# A minibinder against a DUF7668 domain

## The starting design

The starting design was a 76-residue minibinder that rested two helices against a DUF7668 domain-containing protein from Gammaproteobacteria. All structures and outcomes described here were computed, so better and worse refer to predictions about the interface and never to measured affinities.

Target sequence: MIIEPRAVKDEESAHPIAGSWRPIFRDVVKAFAEDDFELSQVVPGVAPVDPSIASQNRAYVRNYGELLVELPEDTWATSCAQWMGQHWEVLVDLYIKGEGASDLVLTGHINELNGKPQFTVGLIYVP

Starting binder sequence: RRRREYERPRHSPRTKEEVIRFMEEEGIDPDFIESAARMLRKADPRTLRALRKRISLRLTILNGGNPNIRYEIRIQ

Predicted structure:
Amino acid sequence: MIIEPRAVKDEESAHPIAGSWRPIFRDVVKAFAEDDFELSQVVPGVAPVDPSIASQNRAYVRNYGELLVELPEDTWATSCAQWMGQHWEVLVDLYIKGEGASDLVLTGHINELNGKPQFTVGLIYVP
Amino acid sequence: RRRREYERPRHSPRTKEEVIRFMEEEGIDPDFIESAARMLRKADPRTLRALRKRISLRLTILNGGNPNIRYEIRIQ
């Protein structure tokens, strides 16, 4: 039994990804796994992706040399959000075919828009 | 699996004050540095692990997005 985490505005500590945000990240990563780094079709809760970010992320993942897979439940144990005062920065651990966990991290930020989260896609990188 | 190449770490700060000074010298934005200072006060393991990753991200961006540069951040 897992208590569903809430979005927490805590400037001092990182917290698990809010349960209500998790479908957004699953939809985004599913699109990336299908090579749609632009999110060419609207994904609810996600701002339009900056074309330069999309291009950079596609190139980075391709150069990593592995295929992304949809986010498994395991990512929520290690992925986190940090309240920055006006938005949250997120770190979402990505998974790859055949190996499970990878070193790749999806970054970006969450803003509240009329009480609902809106995700802005950031860089995928290896910390 | 692809092996990562990276340069030798140039900076290895060891105290909260050293980490903050390092970020200032590298040109990381002041709003982030202020947030990092609050996180360094709490110093729980999840937060510090995430903070190292978020510092690394900013340094990567400042160095032109070079994915082969890694930074080692230590905090007492």
């Amino acid at each position: 039994m897992i208590i569903e985490p809430r979005a927490v505005k805590d400037e001092e500590s990182a917290h698990p990804i809010a349960g209500s945000w998790r479908p957004i990240f699953r939809d985004v990563v599913k699109a990336f796994a299908e090579d749609d780094f632009e999110l060419s079709q609207v994904v609810p809760g996600v701002a339009p992706v900056d074309p330069s970010i999309a291009s950079q992320n596609r190139a980075y993942v391709r150069n990593y040399g592995e295929l992304l897979v949809e986010l498994p439940e395991d990512t929520w144990a290690t992925s986190c959000a940090q309240w920055m005062g006006q938005h949250w920065e997120v770190l979402v651990d990505l998974y790859i075919k055949g190996e499970g966990a990878s070193d790749l991290v999806l970054t970006g930020h969450i803003n509240e828009l009329n009480g609902k989260p809106q995700f802005t896609v950031g860089l995928i990188y290896v910390p | 699996r692809r092996r990562r190449e990276y340069e030798r770490p140039r900076h290895s700060p060891r105290t909260k004050e050293e980490v903050i000074r390092f970020m200032e010298e590298e040109g990381i934005d002041p709003d982030f540095i202020e947030s990092a200072a609050r996180m360094l006060r709490k110093a729980d393991p999840r937060t510090l692990r995430a903070l190292r990753k978020r510092i690394s991200l900013r340094l990567t961006i400042l160095n032109g997005g070079n994915p082969n540069i890694r930074y080692e951040i230590r905090i007492q």

Binder helix 3 lay across the target's strands. Its L57 and I61 met target L123, with L57 also reaching target T107 and Y125. Binder K53 lay against target L91 and P127, while binder R54 and R58 formed salt bridges with target E89. Helix 2 covered target M84 and paired its R38 and R41 with target E11 and E12 in an acidic loop.

Each trial mutated the incumbent, the best design up to that point, and was compared with it. Residues belong to the binder unless identified as the target's.

## The helices and the loop after helix 3

Trial 1, E7→I/G65→L, was predicted to destabilize the complex greatly. E7 in strand 1 had made no lasting contact, and G65, in the loop after helix 3, had only grazed target Q56. The variant could not be placed reliably on the target, and the sparse original contacts did not explain why.

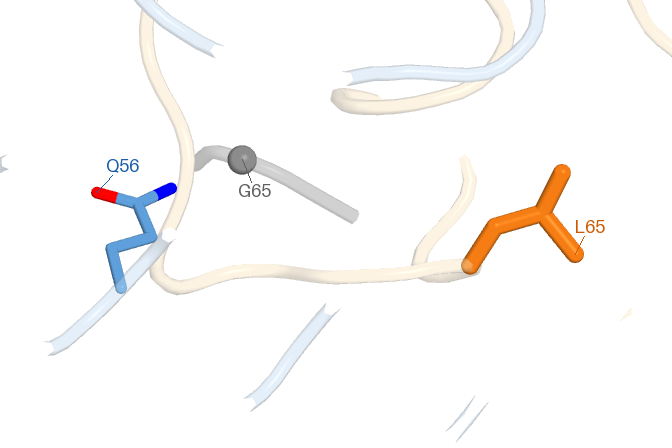
G65→L is overlaid on the earlier pose near target Q56, with the old residue in gray, the new side chain in orange and target residues in blue. Here and below, any dashes link polar atoms that lie close in one sampled model; a bond that most other predictions lack is treated as absent in the text.

With R38→Y/R58→N in trial 2, predicted affinity decreased sharply. R38 in helix 2 had formed a salt bridge with target E11, and R58 in helix 3 another with target E89. No dependable pose emerged. Both replacements were neutral, so lost charge pairing was a plausible cause, although their effects could not be separated.

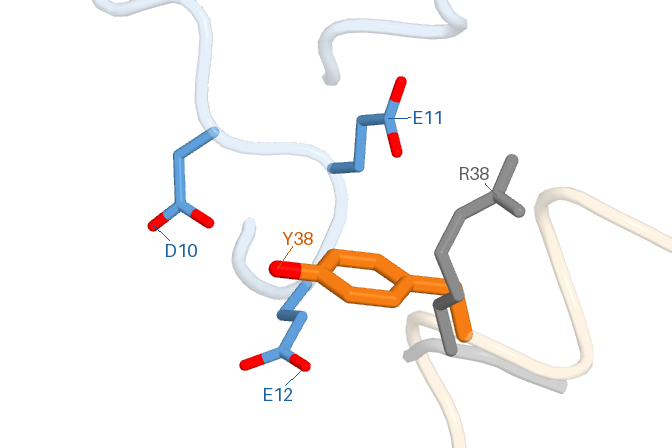
R38→Y is overlaid on the earlier pose beside target D10, E11 and E12.

Trial 3 combined R2→M/L57→I/G65→S and ranked far worse. The loop residues R2 and G65 had been marginal, the former brushing target N63 and Y64, whereas L57 had been seated among target T107, L123 and Y125. Isoleucine branches nearer the backbone than leucine and may have fitted that site poorly, but there was no trustworthy pose in which to check this.

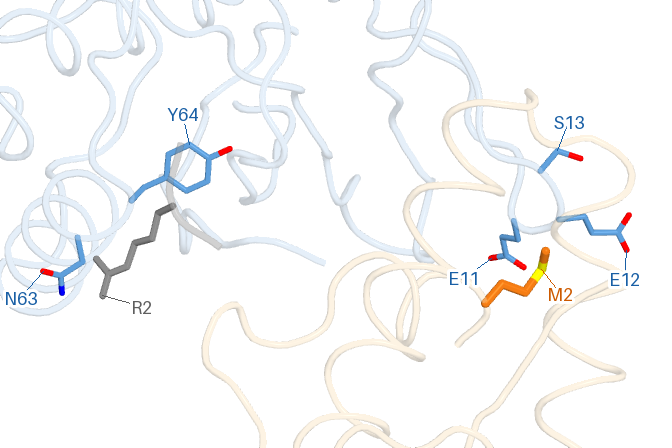
R2→M is overlaid on the earlier pose with target E11, E12, S13, N63 and Y64.

In trial 4, T60→N/G65→L made predicted binding stronger. L65 settled against target Q56 and L123, and N60 in helix 3 lightly touched target Y125 and V126, where threonine had made no steady contact. Elsewhere, P67 gained target N63 and R70 formed a salt bridge with target D103, while packing was lost between F32 and target M84 and between R54 and target E89. Leucine plausibly extended the nonpolar cover over target L123, but it had also been present in trial 1, so any benefit depended on context. Both mutations were carried forward in the new incumbent.

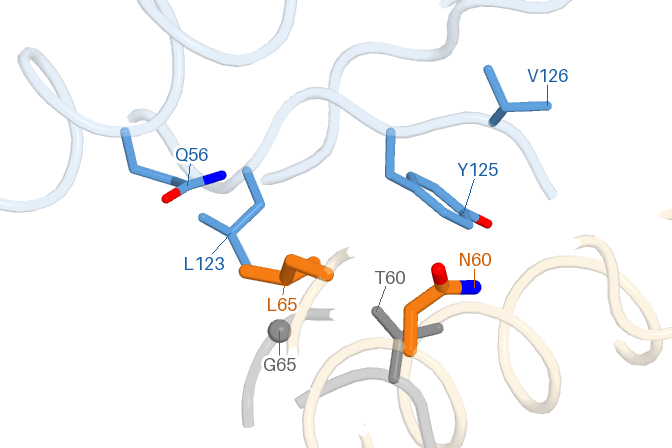
G65→L and T60→N are shown with target Q56, L123, Y125 and V126.

## Position 54 and the surface outside the interface

Trial 5 introduced P9→R/R54→L/R74→E, and computed binding went down steeply. Of the three, only R54 had engaged the target, lying against target Q82, M84 and L91 and pairing with target E89. P9 and R74 sat in the binder's strands. Leucine could not keep the salt bridge, but with no reliable pose the loss could not be assigned to one mutation.

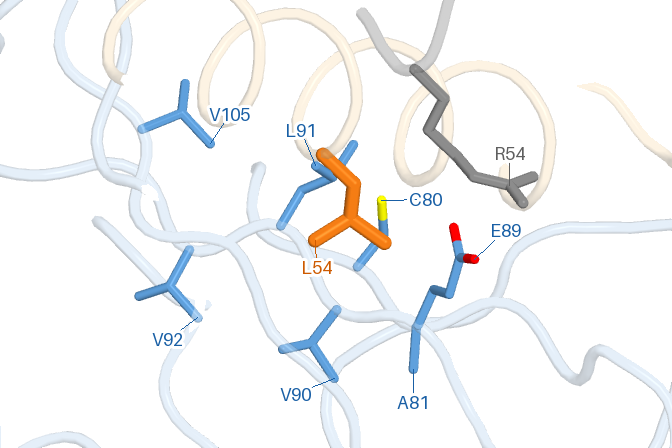
R54→L is overlaid on the earlier pose near target C80, E89 and L91.

The pair R54→L/N63→G, in trial 6, also ranked far worse. N63 in helix 3 had no steady partner on the target, and the variant's placement was uncertain. Glycine tends to loosen helices, which may have compounded the change in contacts at position 54.

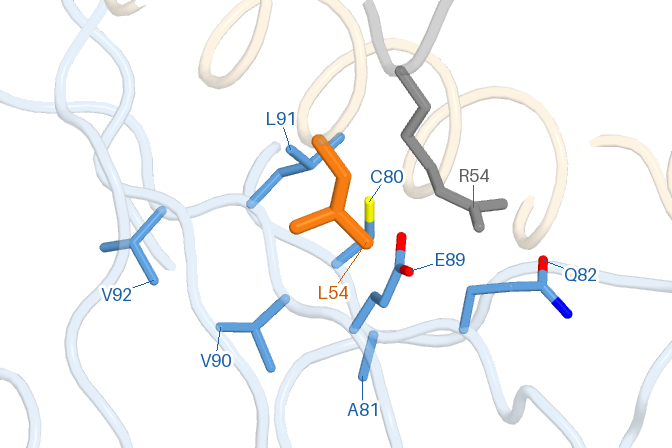
R54→L is overlaid on the earlier pose among target C80, Q82, E89 and L91.

For E7→I/R54→L in trial 7, predicted binding was much weaker. The mutations replaced two charged side chains with nonpolar ones, one outside the interface and one facing target E89, and no convincing pose resulted. Both had already appeared in unsuccessful combinations, but neither had been tested alone.

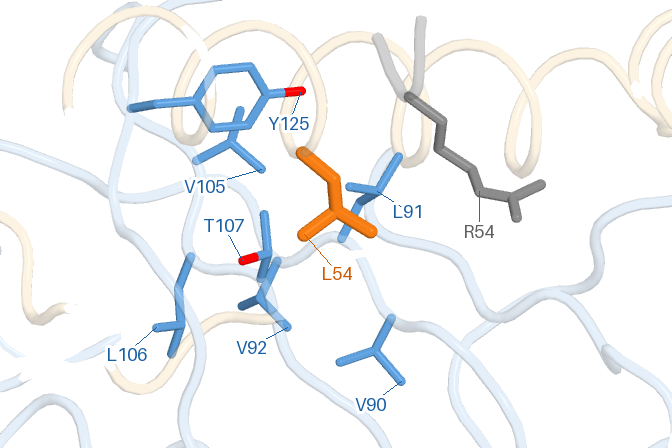
R54→L is overlaid on the earlier pose near target L91, T107 and Y125.

Trial 8, R52→E/N63→G/R74→E, was predicted to destabilize the complex severely. None of these residues had held a steady target contact, yet the variant lacked a credible pose. The contacts offered no explanation, though two charge reversals might have reduced attraction to an acidic site, or glycine might have weakened helix 3.

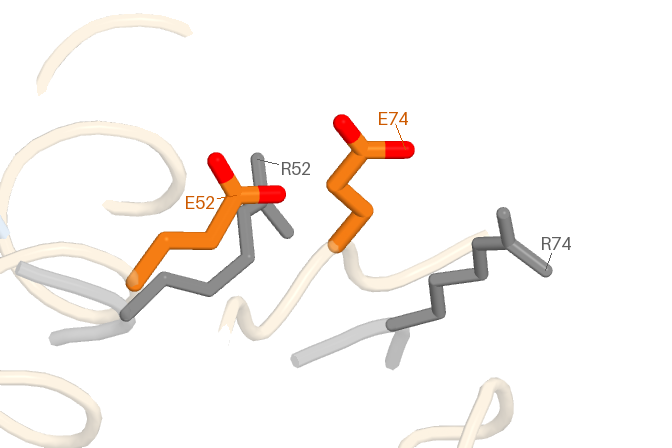
R52→E and R74→E are shown, with no target residue near enough to draw.

When trial 9 paired R54→L/R74→E, predicted affinity again decreased greatly. The variant gave up an arginine that had paired with target E89, reversed a charge on strand 2, and could not be positioned with confidence. Because L54 had always arrived with other mutations, these trials did not establish that arginine was required there.

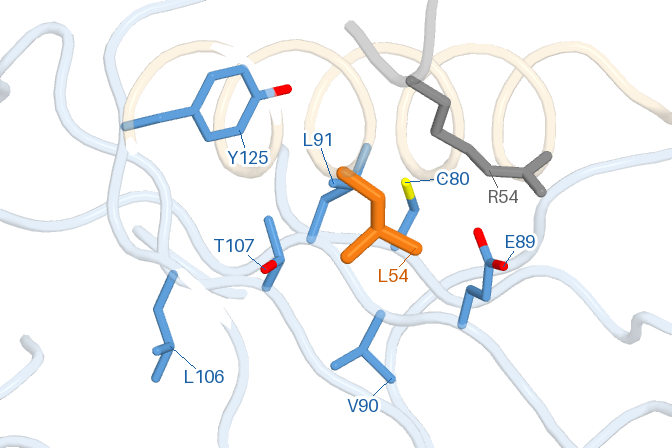
R54→L is overlaid on the earlier pose with target E89, L91, T107 and Y125.

## Helix packing and the target's C-terminus

Trial 10 tested R52→E/N66→D, which ranked far worse. Neither position, in helix 3 and the following loop respectively, contacted the target steadily before or after. M39 gained contact with target E12, but D44 lost its hydrogen bond to target S13, and P67 left target Y60 and N63. The effect appeared indirect, perhaps arising from added negative charge or an altered loop beside P67.

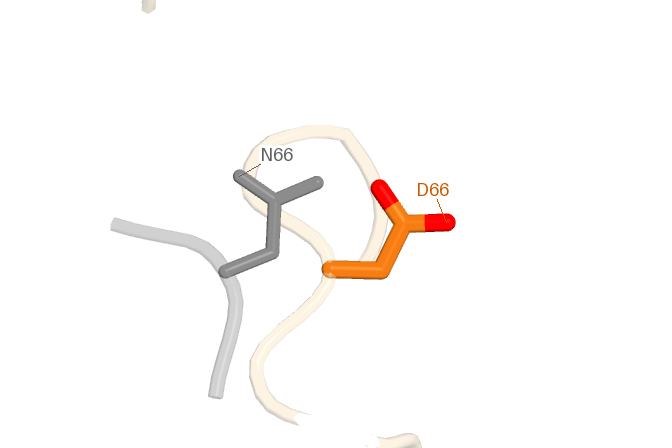
N66→D is shown with the old binder overlaid on the new pose and no target residue near enough to draw.

After L57→I/R70→Y in trial 11, computed binding went down markedly. I57 kept target Y125 but lost target T107. In strand 2, R70 had touched target V126 and formed a salt bridge with target D103, whereas tyrosine merely brushed target P127. The backbone hydrogen bond from K53 to target Y125 also disappeared. New packing by R54 on target E89 and N60 on target Y125 apparently did not compensate.

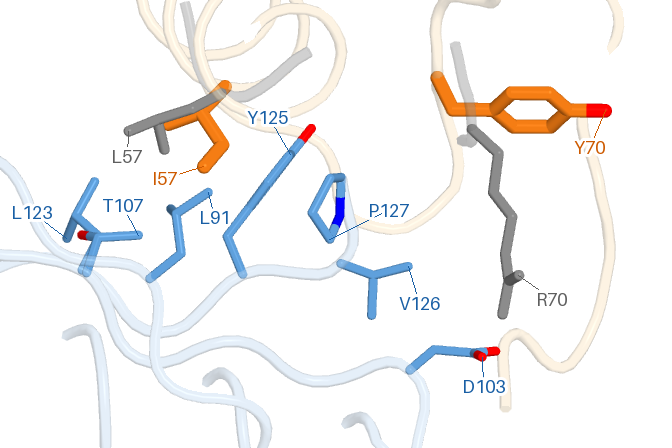
L57→I and R70→Y are shown with target D103, T107, Y125, V126 and P127.

Trial 12, S35→D/Y71→F, gave weaker predicted binding, though the decline was less severe. D35 in helix 2 pressed more closely on target M84 than serine had, while F71 lost tyrosine's light touch on target P127. Neighboring R70 also lost its salt bridge with target D103. That loss, or the cost of putting a carboxylate against nonpolar methionine, may have outweighed the added contact.

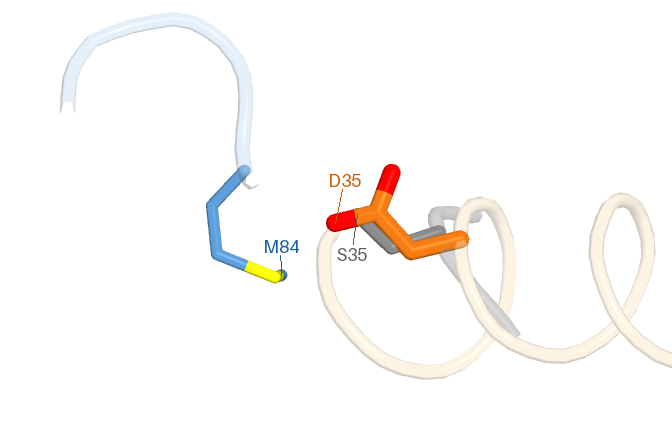
S35→D is shown beside target M84.

With L57→A/R70→H, trial 13 ranked far worse than the incumbent. Alanine was probably too short to replace leucine against target T107 and Y125, and histidine, shorter than arginine and mostly neutral, was an unlikely substitute in the salt bridge with target D103. Both explanations remained inferences, since no reliable pose was obtained.

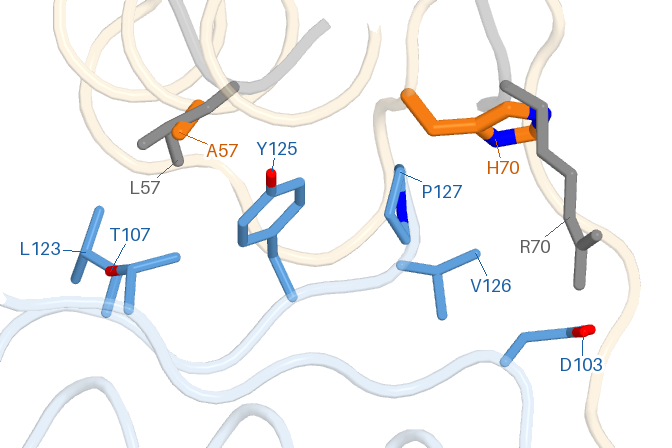
L57→A and R70→H are shown with target D103, T107, L123, Y125 and V126.

Trial 14 brought together M39→N/A50→M/Y71→I, and predicted affinity decreased substantially. In helix 3, the small A50 had only skimmed the target, whereas methionine contacted target C80, Q82, E89 and L91. However, N39 in helix 2 lost methionine's contacts with target Q82 and M84, and I71 had no steady partner. The binder shifted, gaining hydrogen bonds to the backbone of target A77 and T78 but losing salt bridges to target E11 and D93 and the hydrogen bond to target S13. Extra bulk at position 50 may have displaced it.

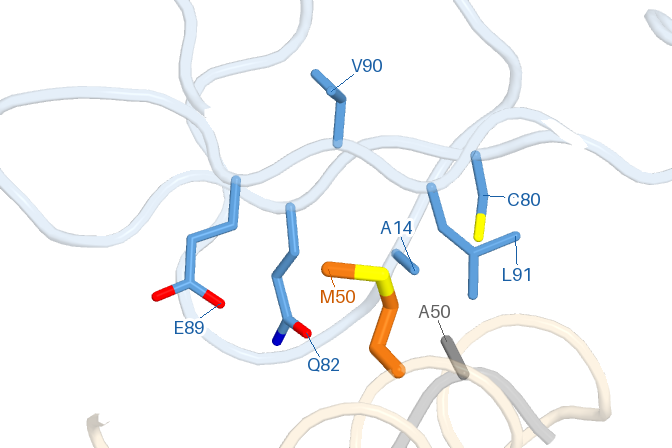
A50→M is shown among target A14, C80, Q82, E89 and L91.

## The strand face and its rim

In trial 15, T15→S/R54→Q/N60→H was predicted to destabilize the complex greatly. T15 lay in a loop without steady target contact, and N60 had only grazed target Y125 and V126. Glutamine at position 54 offered neither a charge for target E89 nor much nonpolar surface for target L91, making it a reasonable suspect, although the variant had no dependable pose.

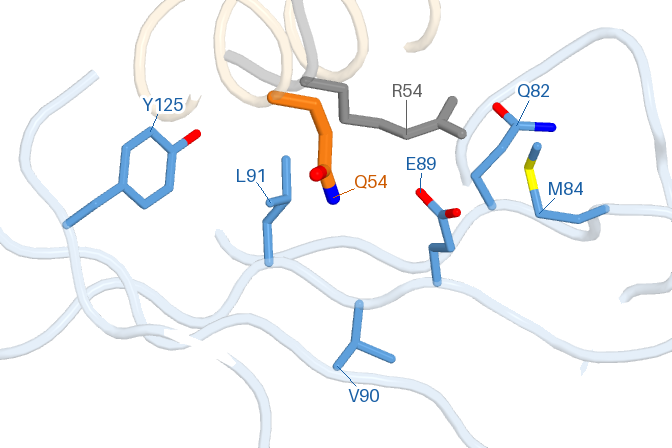
R54→Q is overlaid on the earlier pose near target Q82, M84, E89 and L91.

Trial 16 combined P9→R/R52→E/R54→L, and predicted affinity increased. L54 rested against target E89 and L91, giving up arginine's salt bridge and its contacts with target Q82 and M84. Neither R9 nor E52 touched the target steadily. Elsewhere, R1 gained salt bridges with target E66 and E99, while R70 stopped packing against target D103.

Each of these mutations had appeared in a much poorer variant, and trial 5 differed only in carrying R74→E in place of R52→E. The gain therefore belonged to the combination, for reasons the local contacts did not settle. All three mutations passed into the new incumbent.

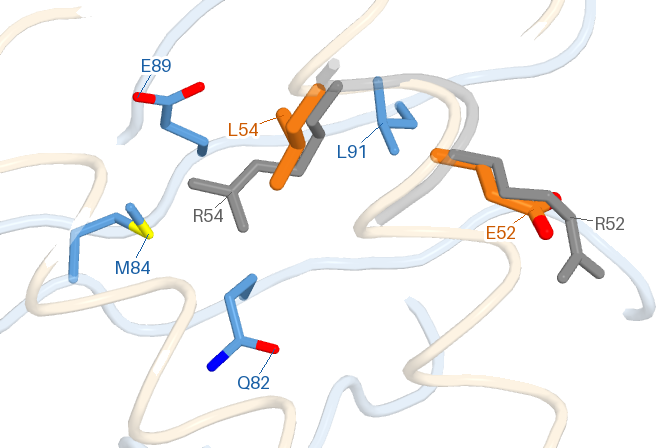
R54→L and R52→E are shown with target Q82, M84, E89 and L91.

R58→I/L65→G/R70→F, in trial 17, made predicted binding much weaker. R58 had supplied the remaining salt bridge to target E89, and L65 had covered target Q56 and L123. R70 had lain against target V126 and P127, hydrogen bonding to the latter's backbone. Removing these side chains together plausibly explained why no secure placement was found.

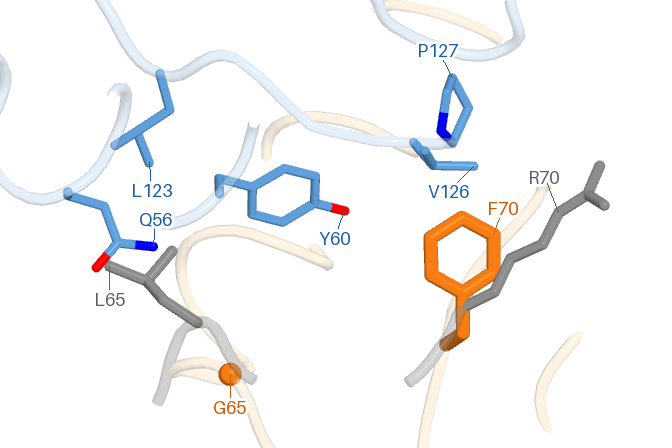
R70→F and L65→G are overlaid on the earlier pose with target Q56, Y60, L123, V126 and P127.

Trial 18 introduced K42→R/L54→Q, and computed binding went down sharply. R42, in the loop after helix 2, kept its contact with target E12 and added a salt bridge. Q54 hydrogen bonded to target E89 but no longer touched target L91. Packing by S35 on target M84 and R41 on target E12 was also lost, as was the hydrogen bond from R4 to target Y64. Together with trial 15, this suggested that covering target L91 mattered more than adding polar contacts.

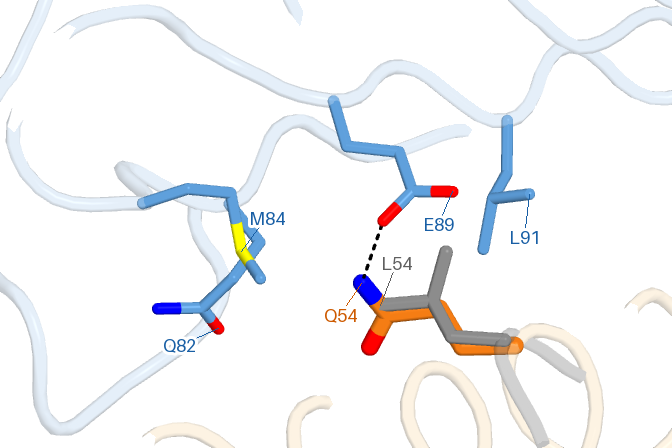
L54→Q is shown with target Q82, M84, E89 and L91.

The R41→H/S56→V variant of trial 19 ranked far worse. R41 had formed a salt bridge with target E12, and S56 in helix 3 had sat against target P127. Histidine probably weakened the charge pairing, and branched valine may have crowded the target's C-terminus, but the pose was too uncertain to confirm either idea.

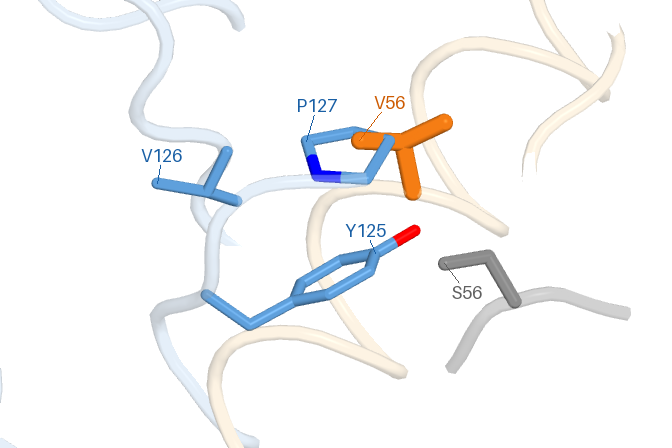
S56→V is overlaid on the earlier pose beside target Y125, V126 and P127.

## The interface as a whole

The best design was that of trial 16. It carried P9→R/R52→E/R54→L/T60→N/G65→L, ranked far better than the start and had a confidently predicted interface.

Final binder sequence: RRRREYERRRHSPRTKEEVIRFMEEEGIDPDFIESAARMLRKADPRTLRALEKLISLRLNILNGLNPNIRYEIRIQ

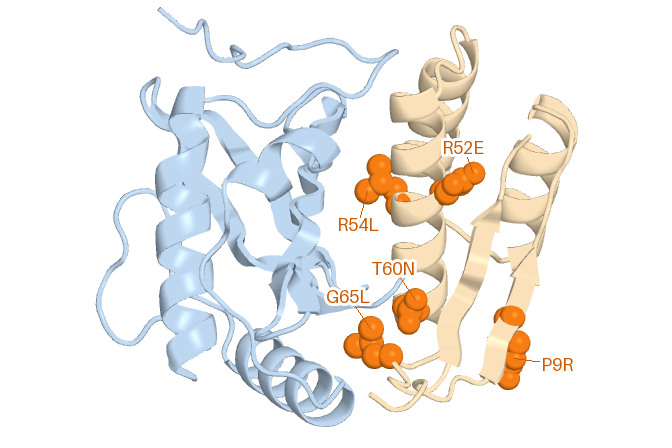
The final complex is shown with the target in pale blue, the binder in pale orange and the side chains that differ from the start as orange spheres.

The predictions favored nonpolar cover over the target's strands: L54 on target L91, L57 on target T107, L123 and Y125, and I61 and L65 on target L123. Position 54 accommodated arginine or, in one combination, leucine, both of which reached target L91. K53 supported this center through a salt bridge with target D93 and a backbone hydrogen bond to target Y125. Alongside it, F32, S35 and M39 covered target M84 and Q82, and P67 met target Y60 and N63.

Around that center, the predictions favored arginines facing acidic residues: R38 and R41 for target E11 and E12, R58 for target E89, and R1 for target E66 and E99. Polar side chains completed the rim, with D44, T47 and R70 hydrogen bonding to target S13, A14 and P127, respectively.

The predictions disfavored variants that replaced R38, R41, R58 or R70, shortened or reshaped L57, put glutamine at position 54, or added bulk at position 50. Most variants with added acidic residues also ranked worse, the retained E52 being the exception. Since every trial changed several residues, these preferences applied to combinations, and the most favored one kept close nonpolar packing on the target's strands within a largely positive rim.